# Minibinder variants against a Pseudomonadota acyl-CoA transferase

Target, an acyl-CoA transferase from Pseudomonadota: MTTPRETILAALHARLSALPATALRGEVLPERVPAEGLLILRDGEPGEPEVTLSPLRYHYQHRAEIEAVVQGADRDAAFDTLTASIGAALSADRTLGGLCDWVKAEAPRPVDLPIDGAASLKAAVIPVVLHYSTSAVDVPT

Starting minibinder: SGRNERTLRRMQRQIDEIRENNPVARRHARALRQLLAEVRRIFRILAERRDELSHAERPALGAAARRTQFKFRLLLQLFRQR

Here is the predicted structure of the unmutated complex.
């Protein structure tokens, strides 16, 4: 039996995989940043649920993260295109095919590297909040 | 704290594998050590001061640690590409 958490995360990953960039889940960085850009989905945690009664439901604001990386001379434009495509994909179907109540991406949080020579990379972490409920408490990871 | 300790040991091992035999390697290793120190500091706060943290502060520190680990991996990748 697949948990609601896993079902929703797999659906999110599938939506990212439909974008032009390479989309990984939980994987280490590949040896090279793909020319089309790189997205890595980090599952994150469901957090503490809000409980409602009649019926008993556990409501989660599950915070996942997308690590986004582009490399090259046109990295500013490439990064803008990549983040816009994520926003468009999630806006097109905020329920991930009816699997969650709604999904919301938050503003990218830039990653600055503490060394000269990193100028060819542009990277950020994009928080993604998944709203869903369950009839049983989700097991903490 | 066991998982966090394993993470810190892994990061330290990756730094130790860098031969610091030239200025570029030394600069990269120094930067990586700074990132590791930041992750260690955050993990220490989460382990030792948990009761002093609000419901918002714990997730924020967790996110900061993950973001710093991401920086570490990117910097390490850049060094290895050379």
């Amino acid at each position: 039996m697949t948990t609601p958490r896993e079902t929703i995360l797999a659906a999110l990953h599938a939506r990212l995989s439909a974008l032009p960039a390479t989309a990984l889940r939980g994987e280490v960085l590949p040896e090279r940043v793909p020319a089309e850009g790189l997205l890595i989905l980090r599952d994150g945690e469901p957090g503490e649920p809000e409980v409602t009664l009649s019926p008993l439901r556990y409501h989660y604001q599950h915070r996942a993260e997308i690590e986004a990386v582009v490399q090259g001379a046109d990295r500013d434009a490439a990064f803008d295109t990549l983040t816009a495509s994520i926003g468009a994909a999630l806006s097109a179907d905020r329920t991930l095919g009816g699997l969650c109540d709604w999904v919301k991406a938050e503003a990218p949080r830039p990653v600055d590297l503490p060394i000269d020579g990193a100028a060819s990379l542009k990277a950020a972490v994009i928080p993604v909040v998944l709203h869903y409920s369950t009839s049983a408490v989700d097991v903490p990871t | 704290s066991g998982r966090n300790e394993r993470t810190l040991r892994r990061m330290q091992r990756q730094i130790d594998e860098i031969r610091e035999n030239n200025p570029v390697a030394r600069r990269h290793a120094r930067a990586l050590r700074q990132l590791l120190a930041e992750v260690r500091r955050i993990f220490r706060i989460l382990a030792e001061r948990r009761d002093e943290l609000s419901h918002a502060e714990r997730p924020a520190l967790g996110a900061a640690a993950r973001r710093t680990q991401f920086k570490f991996r990117l910097l390490l990748q850049l060094f290895r590409q050379r």

All the complexes described here are computed, so structures and binding outcomes alike are predictions rather than measurements.

## 1. His55→Asn

Swapping binder His55 for Asn leaves predicted affinity about where it was. The position lies on helix 3, and neither side chain holds a steady contact with the target, which probably explains the indifference. The starting design stays.

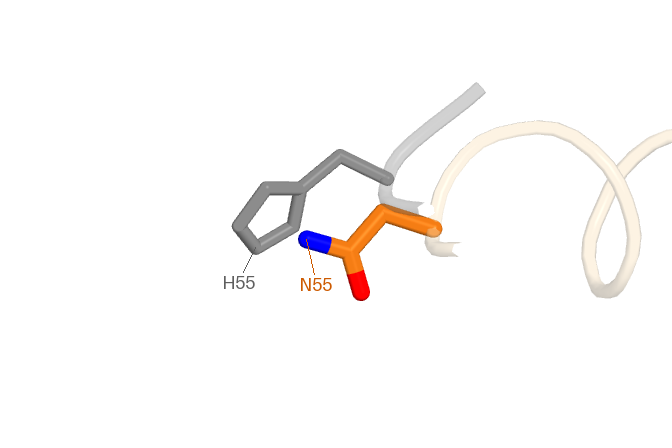
His55→Asn, old side chain in gray and new in orange, with no target residue (blue in other close-ups) near enough to draw. The close-ups each come from a single predicted structure, whose polar contacts are dashed; the text counts only contacts that most of the models share.

## 2. Phe70→Pro

With Phe70→Pro, the modelled interface deteriorates badly. From helix 3, the Phe ring rests on the target's strands at Glu67, Val69, Ala123 and Val125, and on loop residue Val111. The mutant cannot be placed reliably. Proline likely costs twice, removing the ring and disturbing the helix.

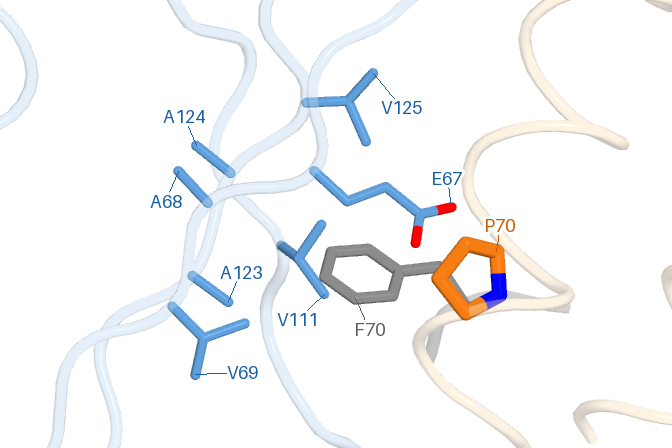
Phe70→Pro laid onto the earlier pose, with target Glu67, Val69, Val111, Ala123 and Val125.

## 3. Phe70→Asn + Arg73→Phe

Predicted affinity falls steeply for Phe70→Asn + Arg73→Phe. A small polar group replaces the ring on a largely hydrophobic patch, and a turn further along, the binder gives up the Arg that forms a salt bridge with target Glu67. Either loss could matter, but no dependable binding geometry emerges to inspect.

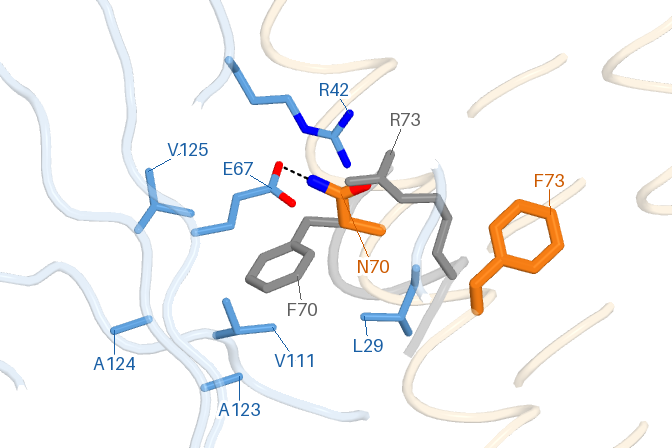
Phe70→Asn + Arg73→Phe, with target Leu29, Arg42, Glu67, Val111 and Val125.

## 4. Phe70→Trp + Leu78→Trp

Phe70→Trp + Leu78→Trp comes out far behind in the prediction. Binder Leu78, also on helix 3, normally sits against target Ala118 and Leu121. Both swaps add bulk where side chains already meet the target, so crowding is plausible, though the mutant's placement is too uncertain to tell at which site.

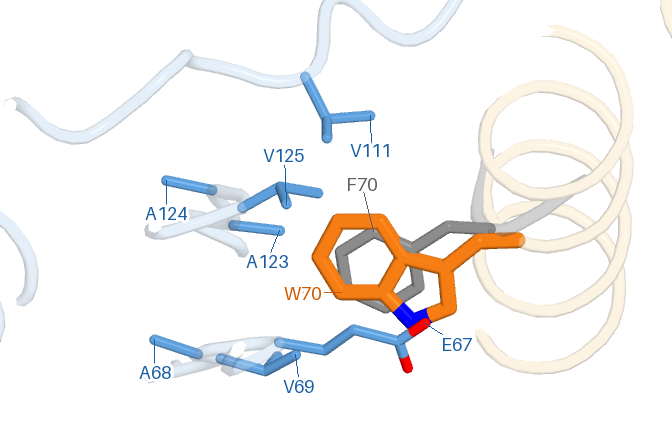
Phe70→Trp, with target Glu67, Val69, Val111, Ala123 and Val125.

## 5. Gln77→Tyr

Gln77→Tyr is predicted to boost binding greatly. Near the end of helix 3, Gln touches target Leu29 and Glu31 and hydrogen-bonds to the backbone of Pro30 and Glu31. Tyr keeps that packing and extends it to target Arg32, Val33, Gln71 and Leu121, with hydrogen bonds now going to the Val33 backbone and to Gln71.

A broad ring with a polar tip seems well suited to spanning this loop and the neighbouring strands. This mutant becomes the best design so far.

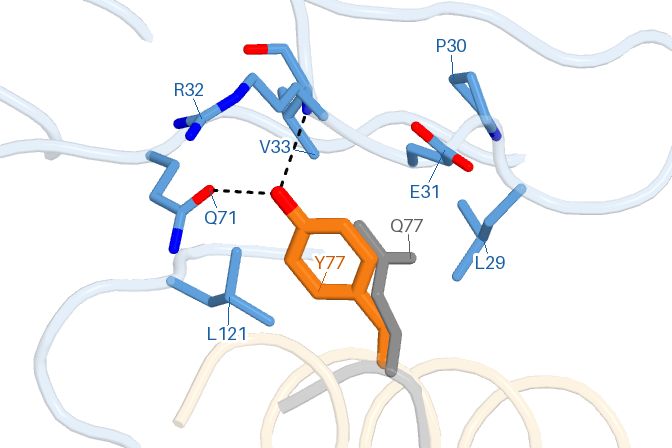
Gln77→Tyr, with target Leu29 through Val33, Gln71 and Leu121.

## 6. Gln81→Pro

The modelled interaction gets weaker with Gln81→Pro. At the binder's C-terminal end, Gln only grazes target Glu31 and Arg32, and Pro makes no lasting contact. Elsewhere, binder Leu75 gains target Leu113 and binder Phe79 gains Ile115, while binder Leu74 loses Leu121. Proline may be distorting the helix end and changing how it sits.

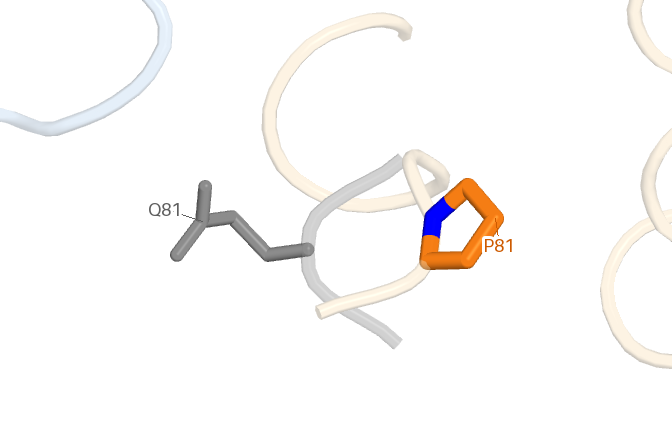
Gln81→Pro, with the old binder laid onto the new pose and no target residue close enough to draw.

## 7. Leu75→Phe + Leu78→Arg

Leu75→Phe + Leu78→Arg is predicted to diminish binding sharply. Phe75 meets target Ile115 just as Leu did, but Arg78 leaves target Ala118 and Leu121 for Ile115 and Gly117. Binder Leu74 also loses Leu121, and Tyr77 stops packing against target Gln71. A charge at a hydrophobic site is a reasonable suspect, although the swaps are not separated.

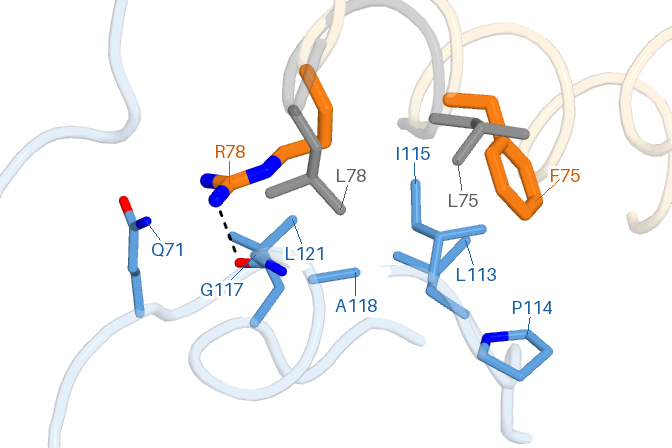
Leu75→Phe + Leu78→Arg, with target Leu113, Ile115, Gly117, Ala118 and Leu121.

## 8. His28→Phe + Tyr77→Gln

For His28→Phe + Tyr77→Gln, predicted affinity falls. On helix 2, Phe28 settles against target Ile115, which His only brushes in the best design so far. Gln77 recovers its old backbone hydrogen bonds but gives up target Arg32, Val33, Gln71 and Leu121. Given mutant 5, losing the tyrosine probably outweighs anything Phe28 adds.

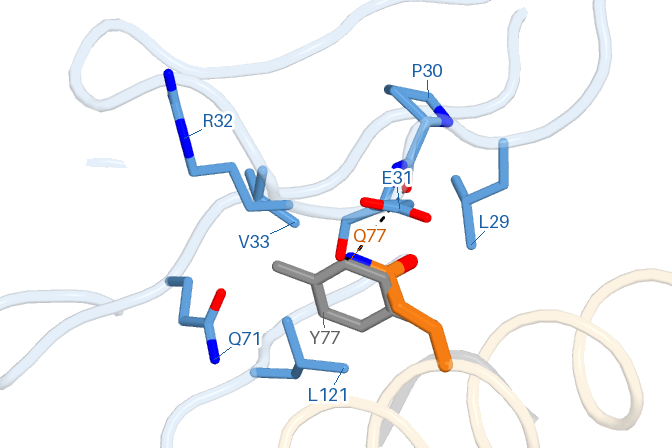
Tyr77→Gln, with target Leu29 through Val33, Gln71 and Leu121.

## 9. His28→Leu + Tyr77→Asp

The modelled interface deteriorates markedly with His28→Leu + Tyr77→Asp. Leu28, like His, hardly reaches target Ile115. Asp77 merely skims target Leu29, Pro30 and Glu31, and binder Leu74 loses Leu29. Asp is presumably too short, and its charge may be unwelcome beside Glu31. New packing by binder Arg66, Leu75 and Gln81 does not compensate.

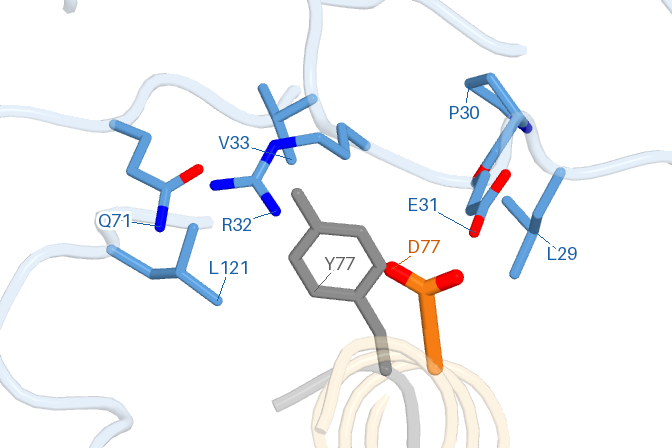
Tyr77→Asp, with target Leu29 through Val33, Gln71 and Leu121.

## 10. Phe70→Ile + Tyr77→Asp

In the prediction, Phe70→Ile + Tyr77→Asp lands far behind the best design so far. The binder loses both the ring over the target's strands and the ring against its Leu29–Val33 loop, and finds no convincing position. With Asp77 also present, we cannot tell whether Ile alone could stand in for Phe.

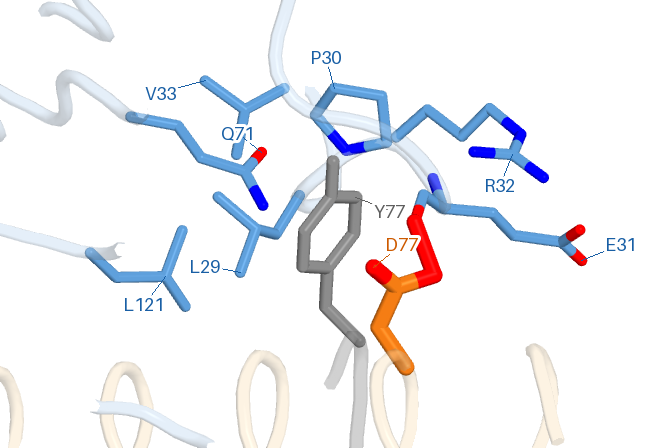
The Tyr77→Asp swap of this pair, with target Leu29 through Val33, Gln71 and Leu121.

## 11. His28→Trp

His28→Trp makes no appreciable difference to predicted binding. The larger ring does lie against target Ile115, where His makes only glancing contact, so extra packing from this spot on helix 2 appears to be worth little. His28 is kept.

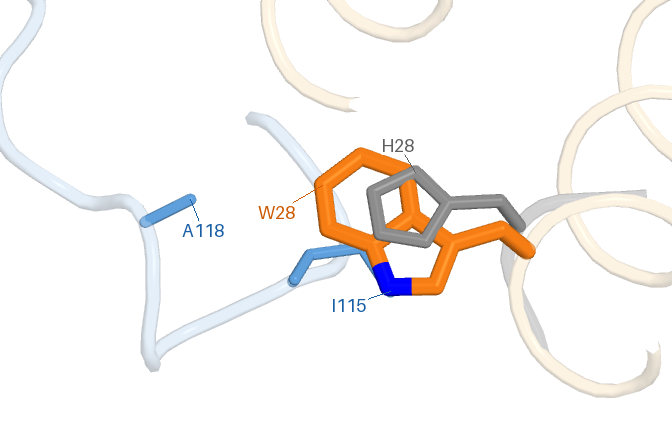
His28→Trp, with target Ile115 and Ala118.

## 12. Pro59→Met + Arg67→Glu

With Pro59→Met + Arg67→Glu, the modelled interaction gets stronger. Binder Arg67 sits near target Arg109, and Glu turns that like-charge pairing into a salt bridge. Earlier on helix 3, Met59 reaches target Glu45, whereas Pro had no steady partner, and binder His55 now touches target Gly47 and Glu48.

Better charge matching, added packing and a more regular helix could all contribute. Both swaps are carried forward.

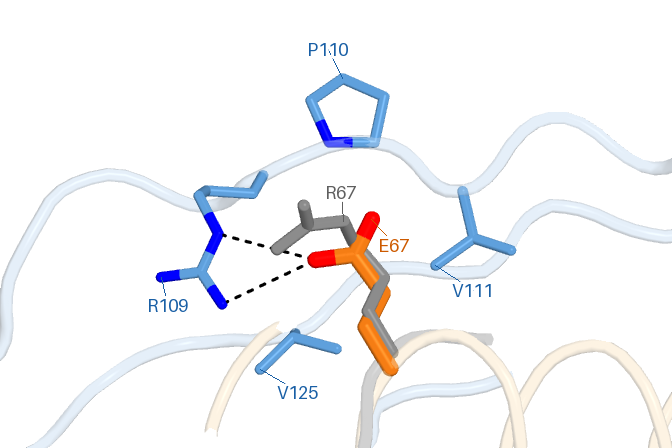
Arg67→Glu, with target Arg109, Pro110, Val111 and Val125.

## 13. Arg66→Tyr + Arg73→Glu

Arg66→Tyr + Arg73→Glu lowers predicted affinity. Binder Arg66 forms salt bridges with target Glu45 and Glu65, and Arg73 pairs with target Glu67 despite lying near target Arg42. In their place, Tyr66 leans on Arg42, while Glu73 contacts target Val28 and Leu29 and hydrogen-bonds to the Leu29 backbone. These contacts apparently cannot repay the lost pairing with the acidic patch, so both arginines stay.

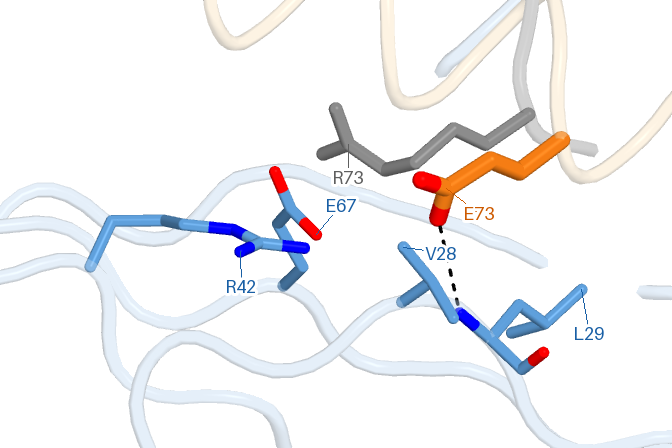
Arg73→Glu, with target Val28, Leu29, Arg42 and Glu67.

## 14. Tyr77→Arg

After Tyr77→Arg, the modelled interaction is much weaker. Arg still lies along target Leu29, Glu31, Arg32 and Val33, but it misses Gln71 and Leu121 and lacks the tyrosine's hydrogen bonds. Binder Met59 and Arg66 also lose target Glu45, and Leu74 loses target Ala123. Reaching the loop alone seems insufficient.

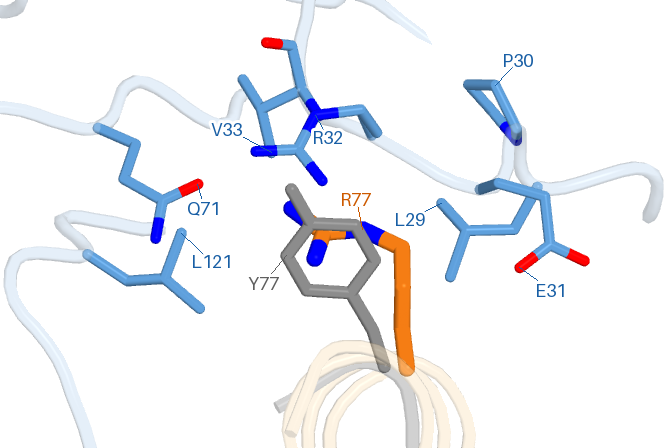
Tyr77→Arg, with target Leu29 through Val33, Gln71 and Leu121.

## 15. His28→Phe + Leu74→Trp

His28→Phe + Leu74→Trp brings a large fall in predicted affinity. Position 28 contacts target Ile115 either way. Binder Leu74 nestles among target Leu29, Val69, Leu113, Leu121 and Ala123; Trp adds Val33 and Leu38 but drops Ala123.

Further back on helix 3, His55 loses target Gly47, and Met59 and Arg66 lose target Glu45. The bulky indole may lever the helix out of position, though it is not tested alone.

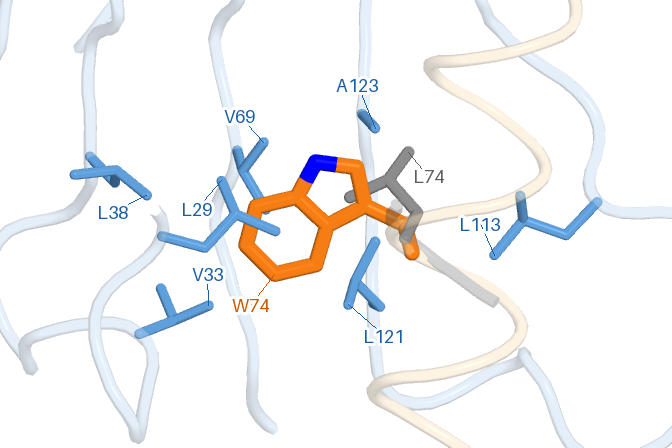
Leu74→Trp, with target Leu29, Val33, Leu38, Val69, Leu113, Leu121 and Ala123.

## 16. His55→Asn + Leu75→Val

The modelled interface improves with His55→Asn + Leu75→Val. Asn55 gives up target Gly47 but stays against Glu48 and hydrogen-bonds to its backbone. Val75 contacts target Leu113 instead of Ile115. Binder Met59, Arg66 and Glu67 gain packing against target Gly47, Glu45 and Val125, respectively.

Asn55 was neutral in mutant 1 and may count now that this end of the helix meets the target, but Val75 could equally be responsible. Both are kept.

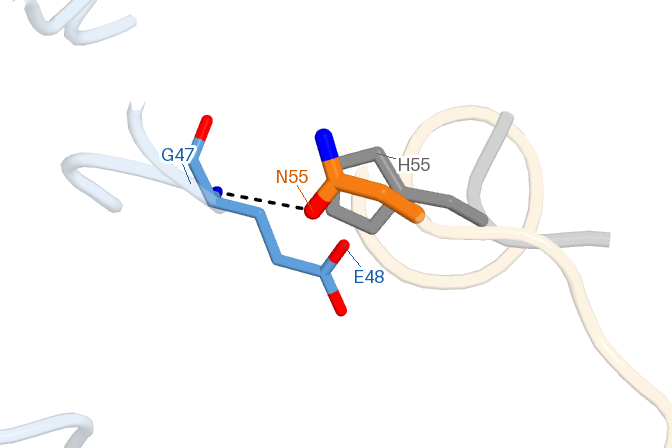
His55→Asn, with target Gly47 and Glu48.

## The resulting design and what the target wants

The best design overall is mutant 16, which carries His55→Asn + Pro59→Met + Arg67→Glu + Leu75→Val + Gln77→Tyr and comes out far ahead of the start in the prediction, with a confidently modelled interface.

Final sequence: SGRNERTLRRMQRQIDEIRENNPVARRHARALRQLLAEVRRIFRILAERRDELSNAERMALGAAARETQFKFRLVLYLFRQR

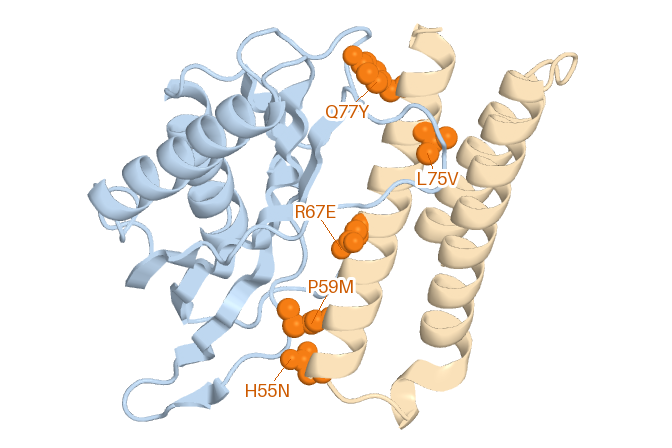
The whole final complex, target in pale blue and binder in pale orange, with side chains that differ from the start as orange spheres.

The predictions favor an interface carried by binder helix 3. The clearest preference is Tyr77, whose ring and hydroxyl can engage both the target's Leu29–Val33 loop and the strands beside it. Around it they favor a closely fitted hydrophobic face of Phe70, Leu74 and Leu78, although the evidence for the leucines comes from paired swaps.

Charges fare best in the models when they mirror the target's: binder Arg66 and Arg73 opposite target Glu45, Glu65 and Glu67, and a Glu at binder position 67 opposite Arg109. Met59, Asn55 and Val75 each belong to a favorable pair, while enlarging position 28 on helix 2 offers little.

The predictions argue against proline at binder positions 70 and 81, and against Gln, Asp or Arg at 77. More tentatively, they disfavor tryptophan at 70, 74 or 78, and polar or charged side chains at 70 or 78.